The target is a bacterial RidA family protein, possibly a single domain of it: MAGQTQQCLDWIDEFLAEAGTDKSKLVTATVYLADMARKSEMNDVWVAWADRDNPCARVCVGITFEPRDPPDELLVEMAVSAAVD

The starting binder is a nanobody of 122 residues: QVQLVESGGGLVQAGGSLRLSCAASGSIDDNIALGWYRQAPGKQRELVAVISRTGISIYADSVEGRSTISSDNAKNTVYLQLSSLKPEDTAVYYCNARRYDRDRRRPIRRYWGQGTQVTVSS

Computed backbone of the complex, before any changes:
Amino acid sequence: MAGQTQQCLDWIDEFLAEAGTDKSKLVTATVYLADMARKSEMNDVWVAWADRDNPCARVCVGITFEPRDPPDELLVEMAVSAAVD
Amino acid sequence: QVQLVESGGGLVQAGGSLRLSCAASGSIDDNIALGWYRQAPGKQRELVAVISRTGISIYADSVEGRSTISSDNAKNTVYLQLSSLKPEDTAVYYCNARRYDRDRRRPIRRYWGQGTQVTVSS
Repeated sequence: MAGQTQQCLDWIDEFLAEAGTDKSKLVTATVYLADMARKSEMNDVWVAWADRDNPCARVCVGITFEPRDPPDELLVEMAVSAAVD
Repeated sequence: QVQLVESGGGLVQAGGSLRLSCAASGSIDDNIALGWYRQAPGKQRELVAVISRTGISIYADSVEGRSTISSDNAKNTVYLQLSSLKPEDTAVYYCNARRYDRDRRRPIRRYWGQGTQVTVSS
């Protein structure tokens, strides 16, 4: 859980930078978890990464991910929005 | 190494919807992110949405709630569903691919499609 969460946050940082913005401009975030019982593992990584002075609106929901081929253990996905300007 | 073909643009009335498609071909791996940018006349090209092959997506807040980016990784195709369209959404919409190195710190190559015109009339 923690490793995949960090990978999601690293992609988000990269995408924000390429759009000319950063995580202080996040507006919303949706976090999708395969197992809500492991939410605290995701939260520990998120809290360490988040901008404490500019928190975004966040929702965390449990979901069943589609099986992949080849199979892997997909634990977390994220969708975010950010102000760009 | 990567070719991008956009489709689905056109003329639509305000409040309408369009679905844009971008088919990617060539060397496609998990280190490529696909996305949509747009450029209105007299303005700079701006982000609309980007999605990784592992499902991480980002939207410009100006289109949040009015757009959905999705992918069909089996077809190497990304879709942008636009709804509640406004005249301000009139632009050329460009598909973009960004290849990253293994550490995902910087894009090492960028690819652009030819663009598809979206025109929203009032």

The site has a helical part, including the target's Cys8, Trp11, Ile12, Phe15 and Leu16 and the acidic Glu14 and Glu18. Beside it, a strand runs from Val76 to Ala82.

Numbering is sequential along each chain, with no antibody scheme applied. Every structure and every effect on binding here is computed, and none is measured. Each step mutates the reference, meaning the best design so far. The first reference is the starting nanobody, which has no reliable predicted pose.

## Step 1: position 104

The first mutation is serine in place of Arg104, a CDR3 residue with no contacts that can be assigned. Would passing it over mean missing a better binder?

No, predicted binding is about the same. The pose remains uncertain, and the mutation is not kept.

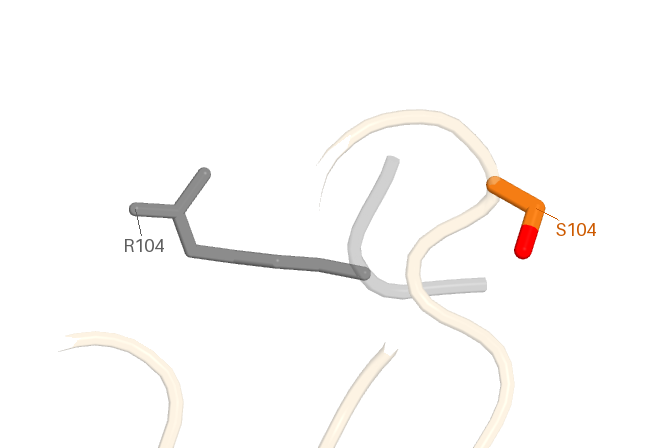
Serine in place of Arg104, with the old binder laid onto the new pose, the old side chain gray and the new one orange; target residues, blue in these close-ups, are too distant to appear. Throughout, dashed lines are the polar contacts of just the one model drawn; the text counts only contacts that most of the models share.

## Step 2: positions 98 and 107

CDR3 takes tyrosine in place of Arg98 and glycine in place of Pro107, neither of which has established contacts. Which word describes the consequence for binding?

Improvement, by prediction, and both mutations enter the reference. Tyr98 hydrogen-bonds to the target's Glu14 and Glu18 and lies against them and Phe15, while the Gly107 backbone bonds to Glu14. Tyrosine suits this mix of polar and aromatic surface, and glycine may free the loop, but their contributions cannot be separated.

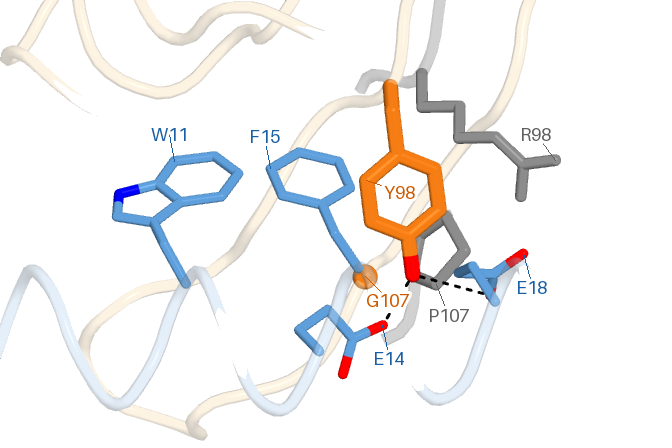
Tyrosine in place of Arg98 and glycine in place of Pro107, with the target's Trp11, Glu14, Phe15 and Glu18.

## Step 3: positions 59 and 98

Here asparagine stands in place of Tyr59 and serine in place of Tyr98. Tyr59, in CDR2, pairs its backbone with the target's Val80 and Ala82 and rests on Ser81; Tyr98 holds Glu14, Phe15 and Glu18. What is the effect on binding?

Negative, in the prediction, and the pose becomes unreliable. Two rings give way to small polar groups, which probably cover too little surface, though either mutation could be responsible.

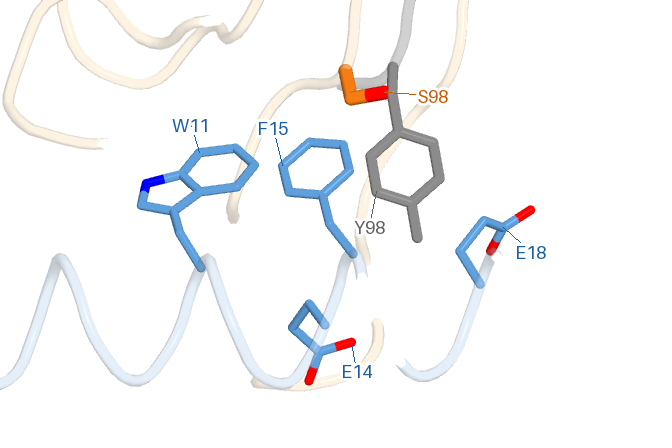
Serine in place of Tyr98, with the target's Trp11, Glu14, Phe15 and Glu18.

## Step 4: position 107

What happens to binding with histidine in place of Gly107, whose backbone hydrogen-bonds to the target's Glu14?

It is predicted to stay put, so glycine remains. His107 only grazes Glu14, while the binder's Arg102 gains contact with the target's Trp11. The backbone bond seems dispensable, or the new contact offsets its loss.

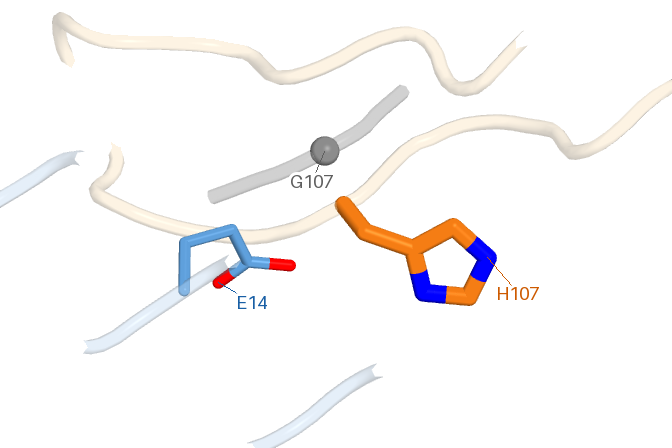
Histidine in place of Gly107, beside the target's Glu14.

## Step 5: position 58

Ile58, in CDR2, sits against the target's Ile12, Phe15 and Val80. With leucine in place of Ile58, does the nanobody bind more tightly or more loosely?

Much more tightly, as modelled, and this becomes the reference. Leu58 touches Phe15, Leu16, Val80 and Ser81. The binder's Leu47, Ser52 and Ile56 also gain contacts, with Val84, Trp11 and Ile12 respectively. Leucine branches one carbon farther from the backbone than isoleucine, which plausibly fits the hydrophobic space between helix and strand and lets its neighbours settle.

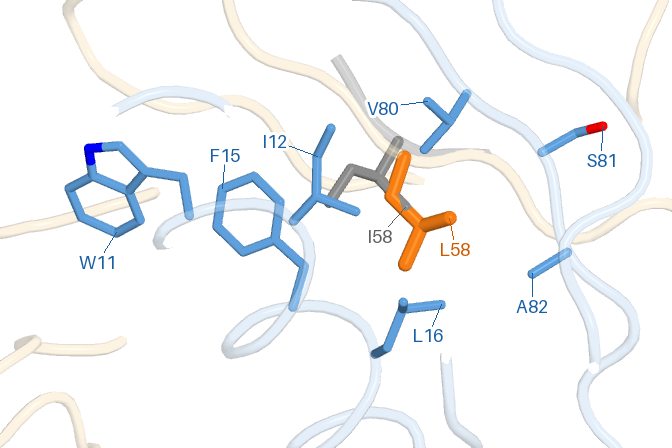
Leucine in place of Ile58, among the target's Ile12, Phe15, Leu16, Val80 and Ser81.

## Step 6: positions 33 and 52

This variant has phenylalanine in place of Ala33 and leucine in place of Ser52. Ala33, in CDR1, touches the target's Trp11 and Phe15; Ser52, in CDR2, touches Trp11. Would skipping it mean missing a better binder?

No, predicted binding falls steeply and no dependable pose survives. Small residues already reach the target's rings here, so one or both larger side chains probably crowd them.

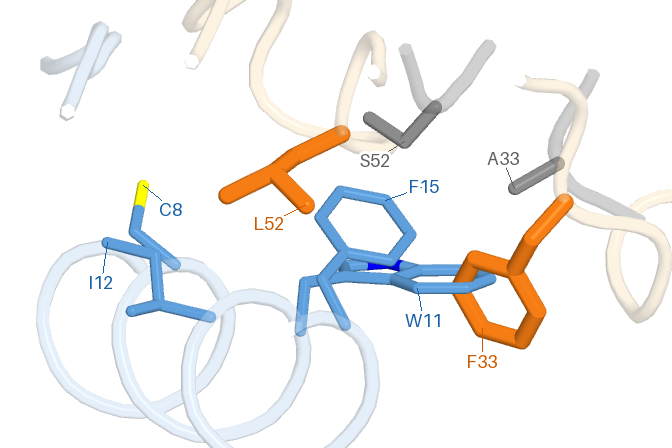
Phenylalanine in place of Ala33 and leucine in place of Ser52, laid onto the earlier pose near the target's Trp11 and Phe15.

## Step 7: positions 56 and 110

Next come glutamate in place of Ile56 and lysine in place of Arg110. Ile56, in CDR2, nestles against the target's Cys8, Trp11, Ile12 and Phe15; Arg110, in CDR3, forms a salt bridge with Glu18. How would you sum up the consequence?

A large predicted decline, with no trustworthy pose. Burying a charge in a hydrophobic patch is the likelier cause, since lysine preserves the positive charge at 110, but neither mutation is tested alone.

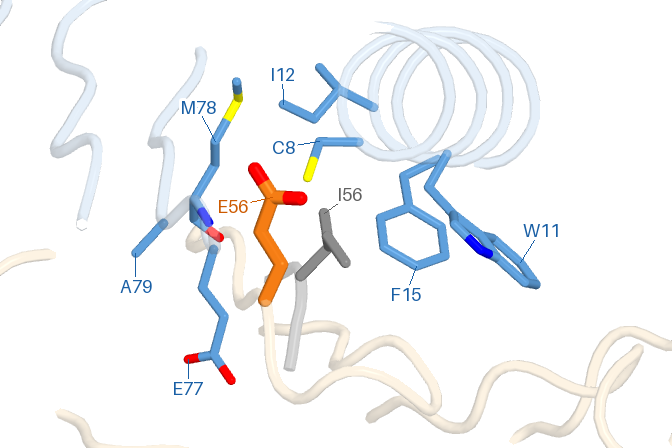
Glutamate in place of Ile56, laid onto the earlier pose by the target's Cys8, Trp11, Ile12 and Phe15.

## Step 8: position 56

What is the effect of phenylalanine in place of Ile56, against the same patch of the target's Cys8, Trp11, Ile12 and Phe15?

Strongly negative, by prediction. Phe56 keeps three of those partners but loses Cys8, and the binder's Leu47 leaves Val84. A new backbone bond from the binder's Gly55 to Met78 and contact between Tyr98 and Phe15 do not compensate. The ring is probably too bulky and shifts the nanobody.

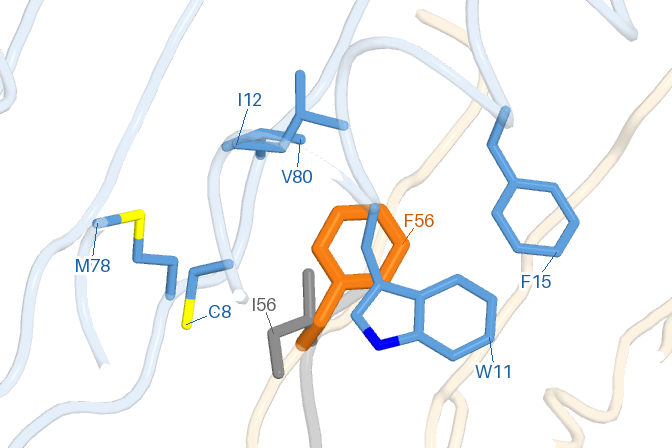
Phenylalanine in place of Ile56, with the target's Cys8, Trp11, Ile12, Phe15, Met78 and Val80.

## Step 9: positions 31 and 59

Asn31, in CDR1, just brushes the target's Trp11, while Tyr59 pairs with Val80 and Ala82 and leans on Ser81. What happens with methionine in place of Asn31 and valine in place of Tyr59?

Binding is expected to drop sharply, and the pose is no longer reliable. Valine could make the same backbone bonds, so tyrosine's side chain may matter, as step 3 also hints. Both steps carry a second mutation, however.

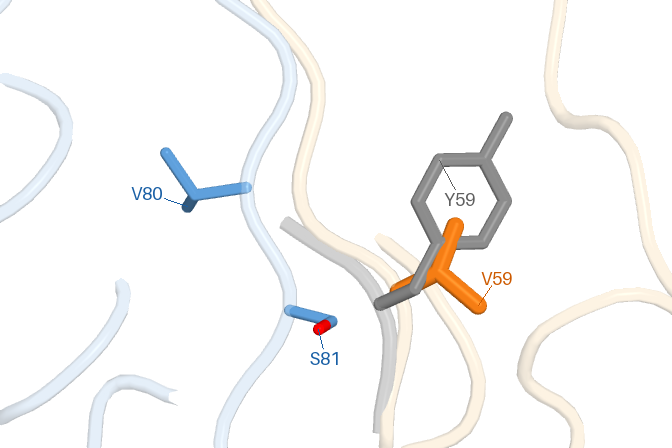
Valine in place of Tyr59, laid onto the earlier pose beside the target's Val80 and Ser81.

## Step 10: positions 56 and 98

Now valine stands in place of Ile56 and lysine in place of Tyr98. Ile56 covers the target's Cys8, Trp11, Ile12 and Phe15, and Tyr98 hydrogen-bonds to Glu14 and Glu18. Is binding tighter or looser?

Tighter, in the prediction, and both mutations are carried forward. Val56 keeps Cys8, Trp11 and Ile12, the binder's Ser52 picks up Phe15, and Lys98 lies against Glu18. Several contacts disappear: Ala33 with Trp11, Leu47 with Val84, and a salt bridge from Arg105 to the target's Asp10.

Valine may fit more comfortably, and lysine may suit the acidic surroundings. Neither is isolated, and charge alone is an incomplete explanation, since the starting design has arginine at 98.

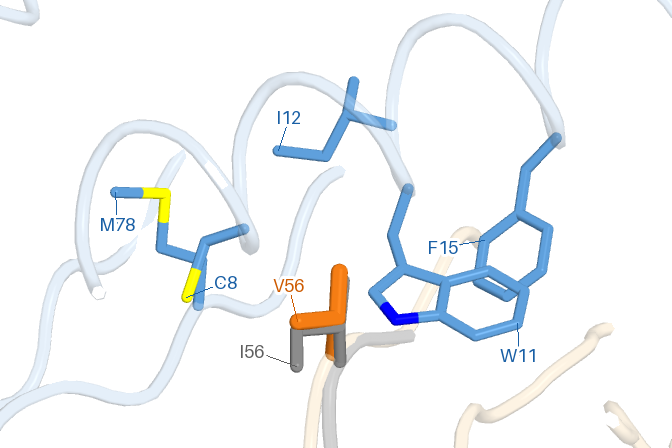
Valine in place of Ile56, with the target's Cys8, Trp11, Ile12, Phe15 and Met78.

## Step 11: position 56

Val56 touches the target's Cys8, Trp11 and Ile12. Would leaving out the variant with phenylalanine in place of Val56 mean missing a better binder?

No, predicted binding is far weaker and the pose uncertain. Phenylalanine has now cost heavily here in two backgrounds, which supports a limit on size.

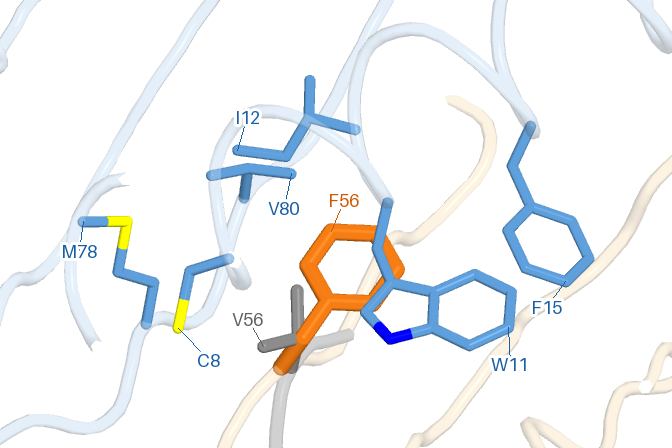
Phenylalanine in place of Val56, with the target's Cys8, Trp11, Ile12, Phe15, Met78 and Val80.

## Step 12: positions 52 and 100

Ser52 touches the target's Trp11 and Phe15, and Tyr100, in CDR3, touches Trp11 and Glu14. Which word fits the consequence of isoleucine in place of Ser52 and arginine in place of Tyr100?

Decline, as computed. Ile52 keeps both partners, but Arg100 loses Glu14 despite their opposite charges. Contacts shift elsewhere too, with the binder's Leu58 and Tyr59 both leaving Ser81. Added bulk at 52 or the missing ring at 100 could be the cause.

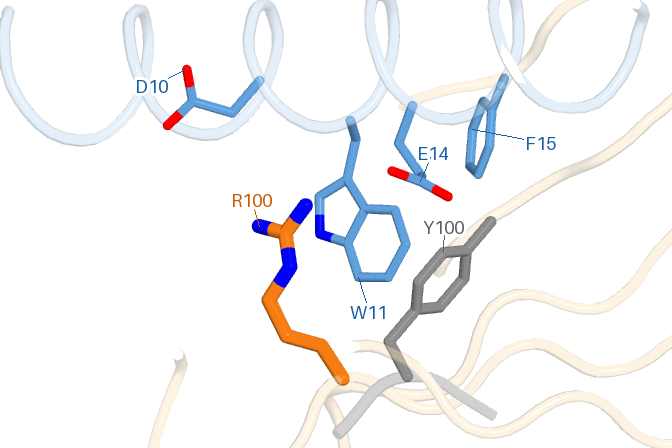
Arginine in place of Tyr100, with the target's Asp10, Trp11, Glu14 and Phe15.

## Step 13: positions 55 and 58

CDR2 takes leucine in place of Gly55 and isoleucine in place of Leu58. Gly55 skims the target's Glu77 and Met78; Leu58 meets Phe15, Leu16, Val80 and Ser81. What is the effect?

Strongly negative, as modelled. Leu55 reaches Leu74 and Glu77 and makes a backbone bond with Met78, while Ile58 trades Ser81 for Ile12. Reversing step 5 probably accounts for some of the loss.

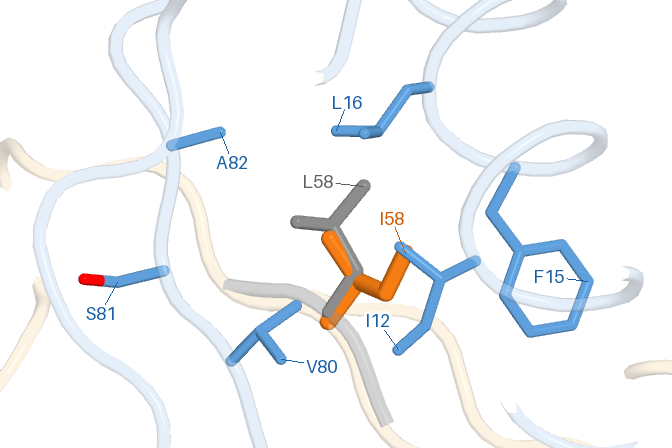
Isoleucine in place of Leu58, among the target's Ile12, Phe15, Leu16, Val80 and Ser81.

## Step 14: positions 57 and 108

Ser57, in CDR2, pairs its backbone with the target's Met78 and Val80, and Ile108, in CDR3, hardly reaches Glu18. What happens with tyrosine in place of each?

Predicted binding goes down. Tyr57 keeps the pairing and adds Ala79, and Tyr108 meets Glu14. However, the binder's Tyr100 loses Glu14, and Leu58 and Tyr59 lose Ser81. The new rings may displace more useful contacts than they add.

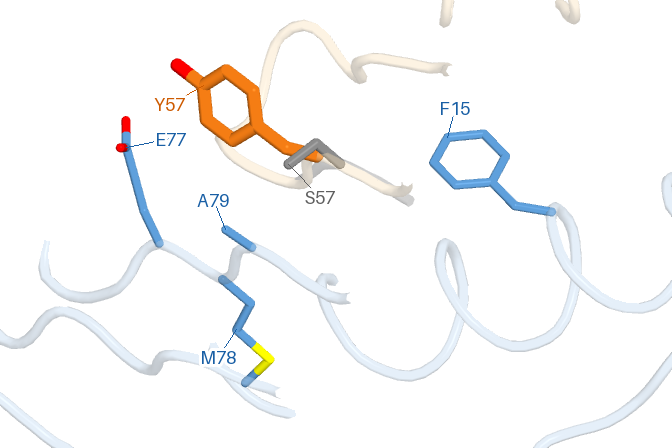
Tyrosine in place of Ser57, with the target's Phe15, Glu77, Met78 and Ala79.

## Step 15: position 53

Arg53, in CDR2, has no consistent contact with the target. Does lysine in place of Arg53 make binding tighter or looser?

Neither; the prediction is about level, and arginine stays. Lys53 only brushes the target's Arg68, as might be expected of a swap that preserves charge at the interface's edge.

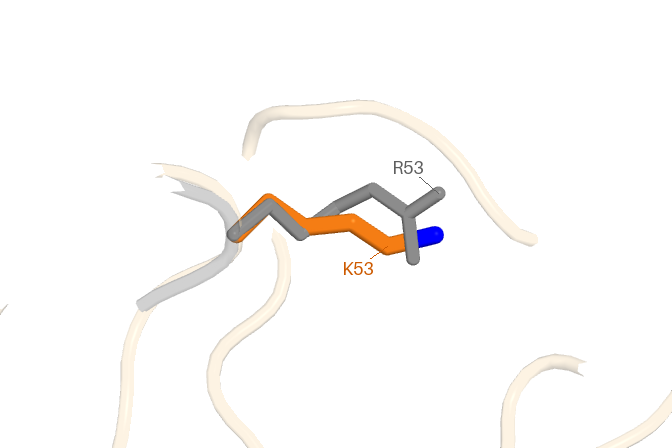
Lysine in place of Arg53, with no target residue near enough to draw.

## Step 16: positions 52 and 56

This variant has glutamine in place of Ser52, which touches the target's Trp11 and Phe15, and leucine in place of Val56, which touches Cys8, Trp11 and Ile12. Would setting it aside mean missing a better binder?

No, predicted binding declines. Gln52 keeps its partners, while Leu56 gives up Cys8 for Phe15 and Met78, and the binder's Leu58 loses Ser81. Both side chains grow, so crowding by either is plausible.

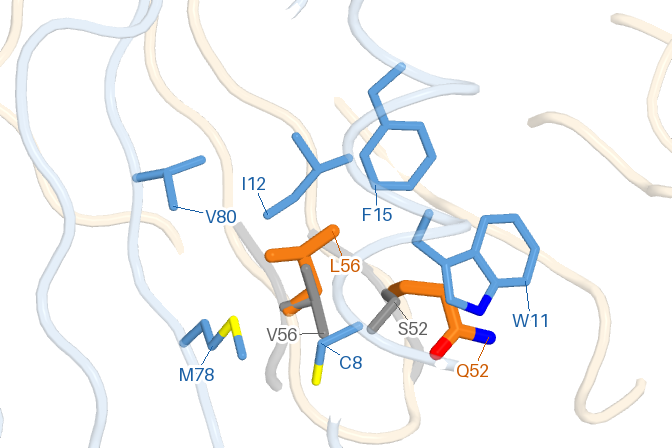
Leucine in place of Val56 and glutamine in place of Ser52, with the target's Cys8, Trp11, Ile12, Phe15 and Met78.

## Step 17: positions 56 and 104

Val56 rests on the target's Cys8, Trp11 and Ile12, and Arg104 grazes Glu14. How would you sum up methionine in place of Val56 with asparagine in place of Arg104?

A steep predicted decline. Met56 keeps all three partners and adds Phe15 and Met78, while Asn104 makes no lasting contact. The contacts do not explain the loss; methionine's length or the removal of a positive charge near Glu14 may contribute.

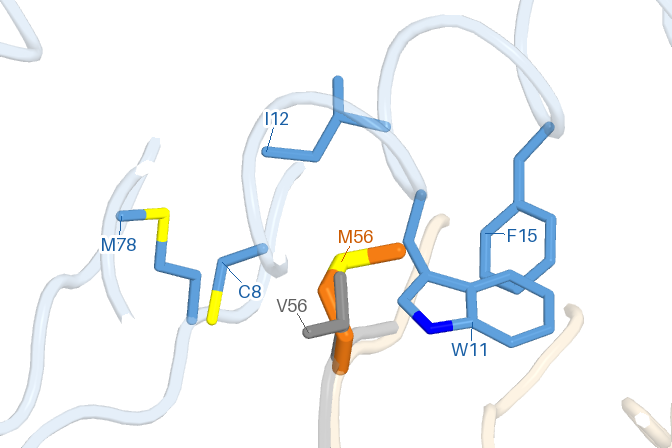
Methionine in place of Val56, with the target's Cys8, Trp11, Ile12, Phe15 and Met78.

## Step 18: position 55

Gly55 lightly touches the target's Glu77 and Met78. What is the effect of leucine in place of Gly55 on its own?

Negative, by prediction. Leu55 lies against Glu77 and the binder's Ala33 regains Trp11, but Leu58 loses Ser81. Glycine may permit a turn that leucine strains. The loss is smaller than in step 13, suggesting that isoleucine at 58 adds its own cost there.

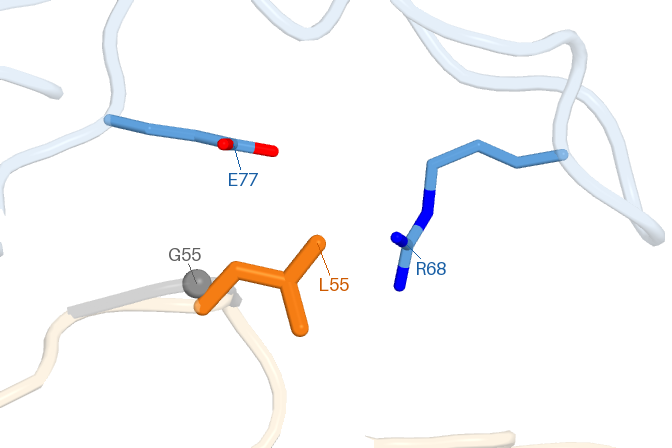
Leucine in place of Gly55, with the target's Arg68 and Glu77.

## Step 19: positions 30 and 57

Asp30, in CDR1, skims the target's Trp11, and Ser57 pairs with Met78 and Val80. What happens with serine in place of Asp30 and asparagine in place of Ser57?

Binding is predicted to fall. Ser30 remains marginal, and Asn57 keeps the pairing and adds Ala79. As in step 14, the binder's Leu58 and Tyr59 leave Ser81, so a larger residue at 57 may tilt CDR2, although neither step isolates it.

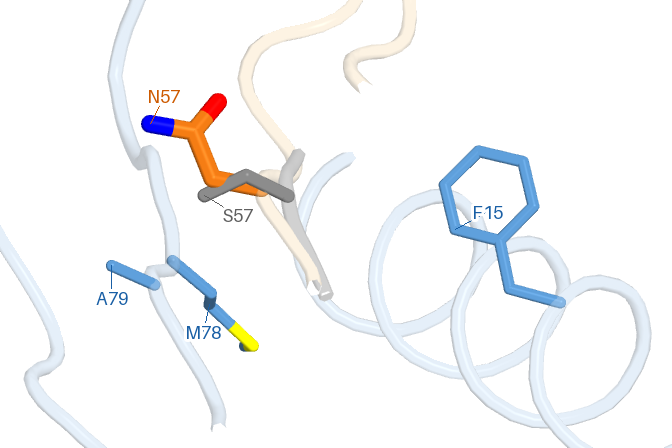
Asparagine in place of Ser57, with the target's Phe15, Met78 and Ala79.

## What this target wants

The best design is the reference from step 10: QVQLVESGGGLVQAGGSLRLSCAASGSIDDNIALGWYRQAPGKQRELVAVISRTGVSLYADSVEGRSTISSDNAKNTVYLQLSSLKPEDTAVYYCNAKRYDRDRRRGIRRYWGQGTQVTVSS

It differs from the start by Val56, Leu58, Lys98 and Gly107, with far better predicted binding and a confidently modelled interface.

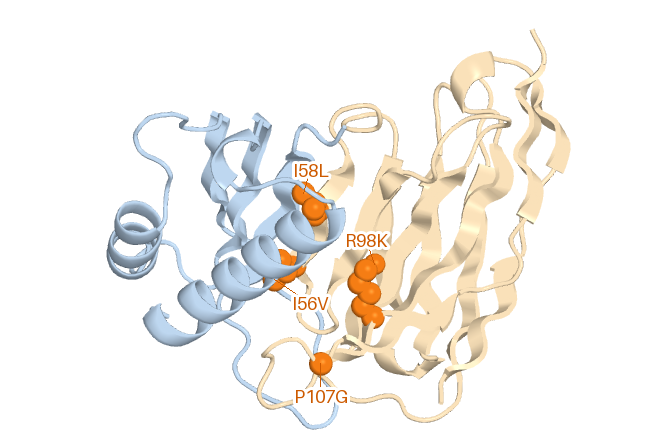
The whole final complex, with the target pale blue, the binder pale orange and the side chains that differ from the start as orange spheres.

The predictions favor a CDR2 that pairs along the target's strand. The binder's Ser57 and Tyr59, followed by framework Asp61, make backbone bonds with Met78, Val80 and Ala82. Between strand and helix they favor leucine at 58, the clearest gain from a single mutation, and a compact, branched hydrophobic residue at 56, with glycine at 55.

Against the target's Trp11 and Phe15, the favored design keeps small residues at 33 and 52, with Val50 on Phe15 and Tyr100 on Trp11 and Glu14. Lys98 and Arg110 bring positive charge to Glu18. The binder's positions 53 and 107 tolerate the substitutions tried alone.

The predictions most clearly disfavor phenylalanine at 56, isoleucine at 58 and leucine at 55. Paired mutations also caution against charge or length at 56, bulk at 33, 52 or 57, and removing Tyr59 or Tyr100. Extra contacts often accompany weaker predicted binding, especially when Leu58 leaves Ser81, so the predictions favor preserving the fit of CDR2 over enlarging its side chains.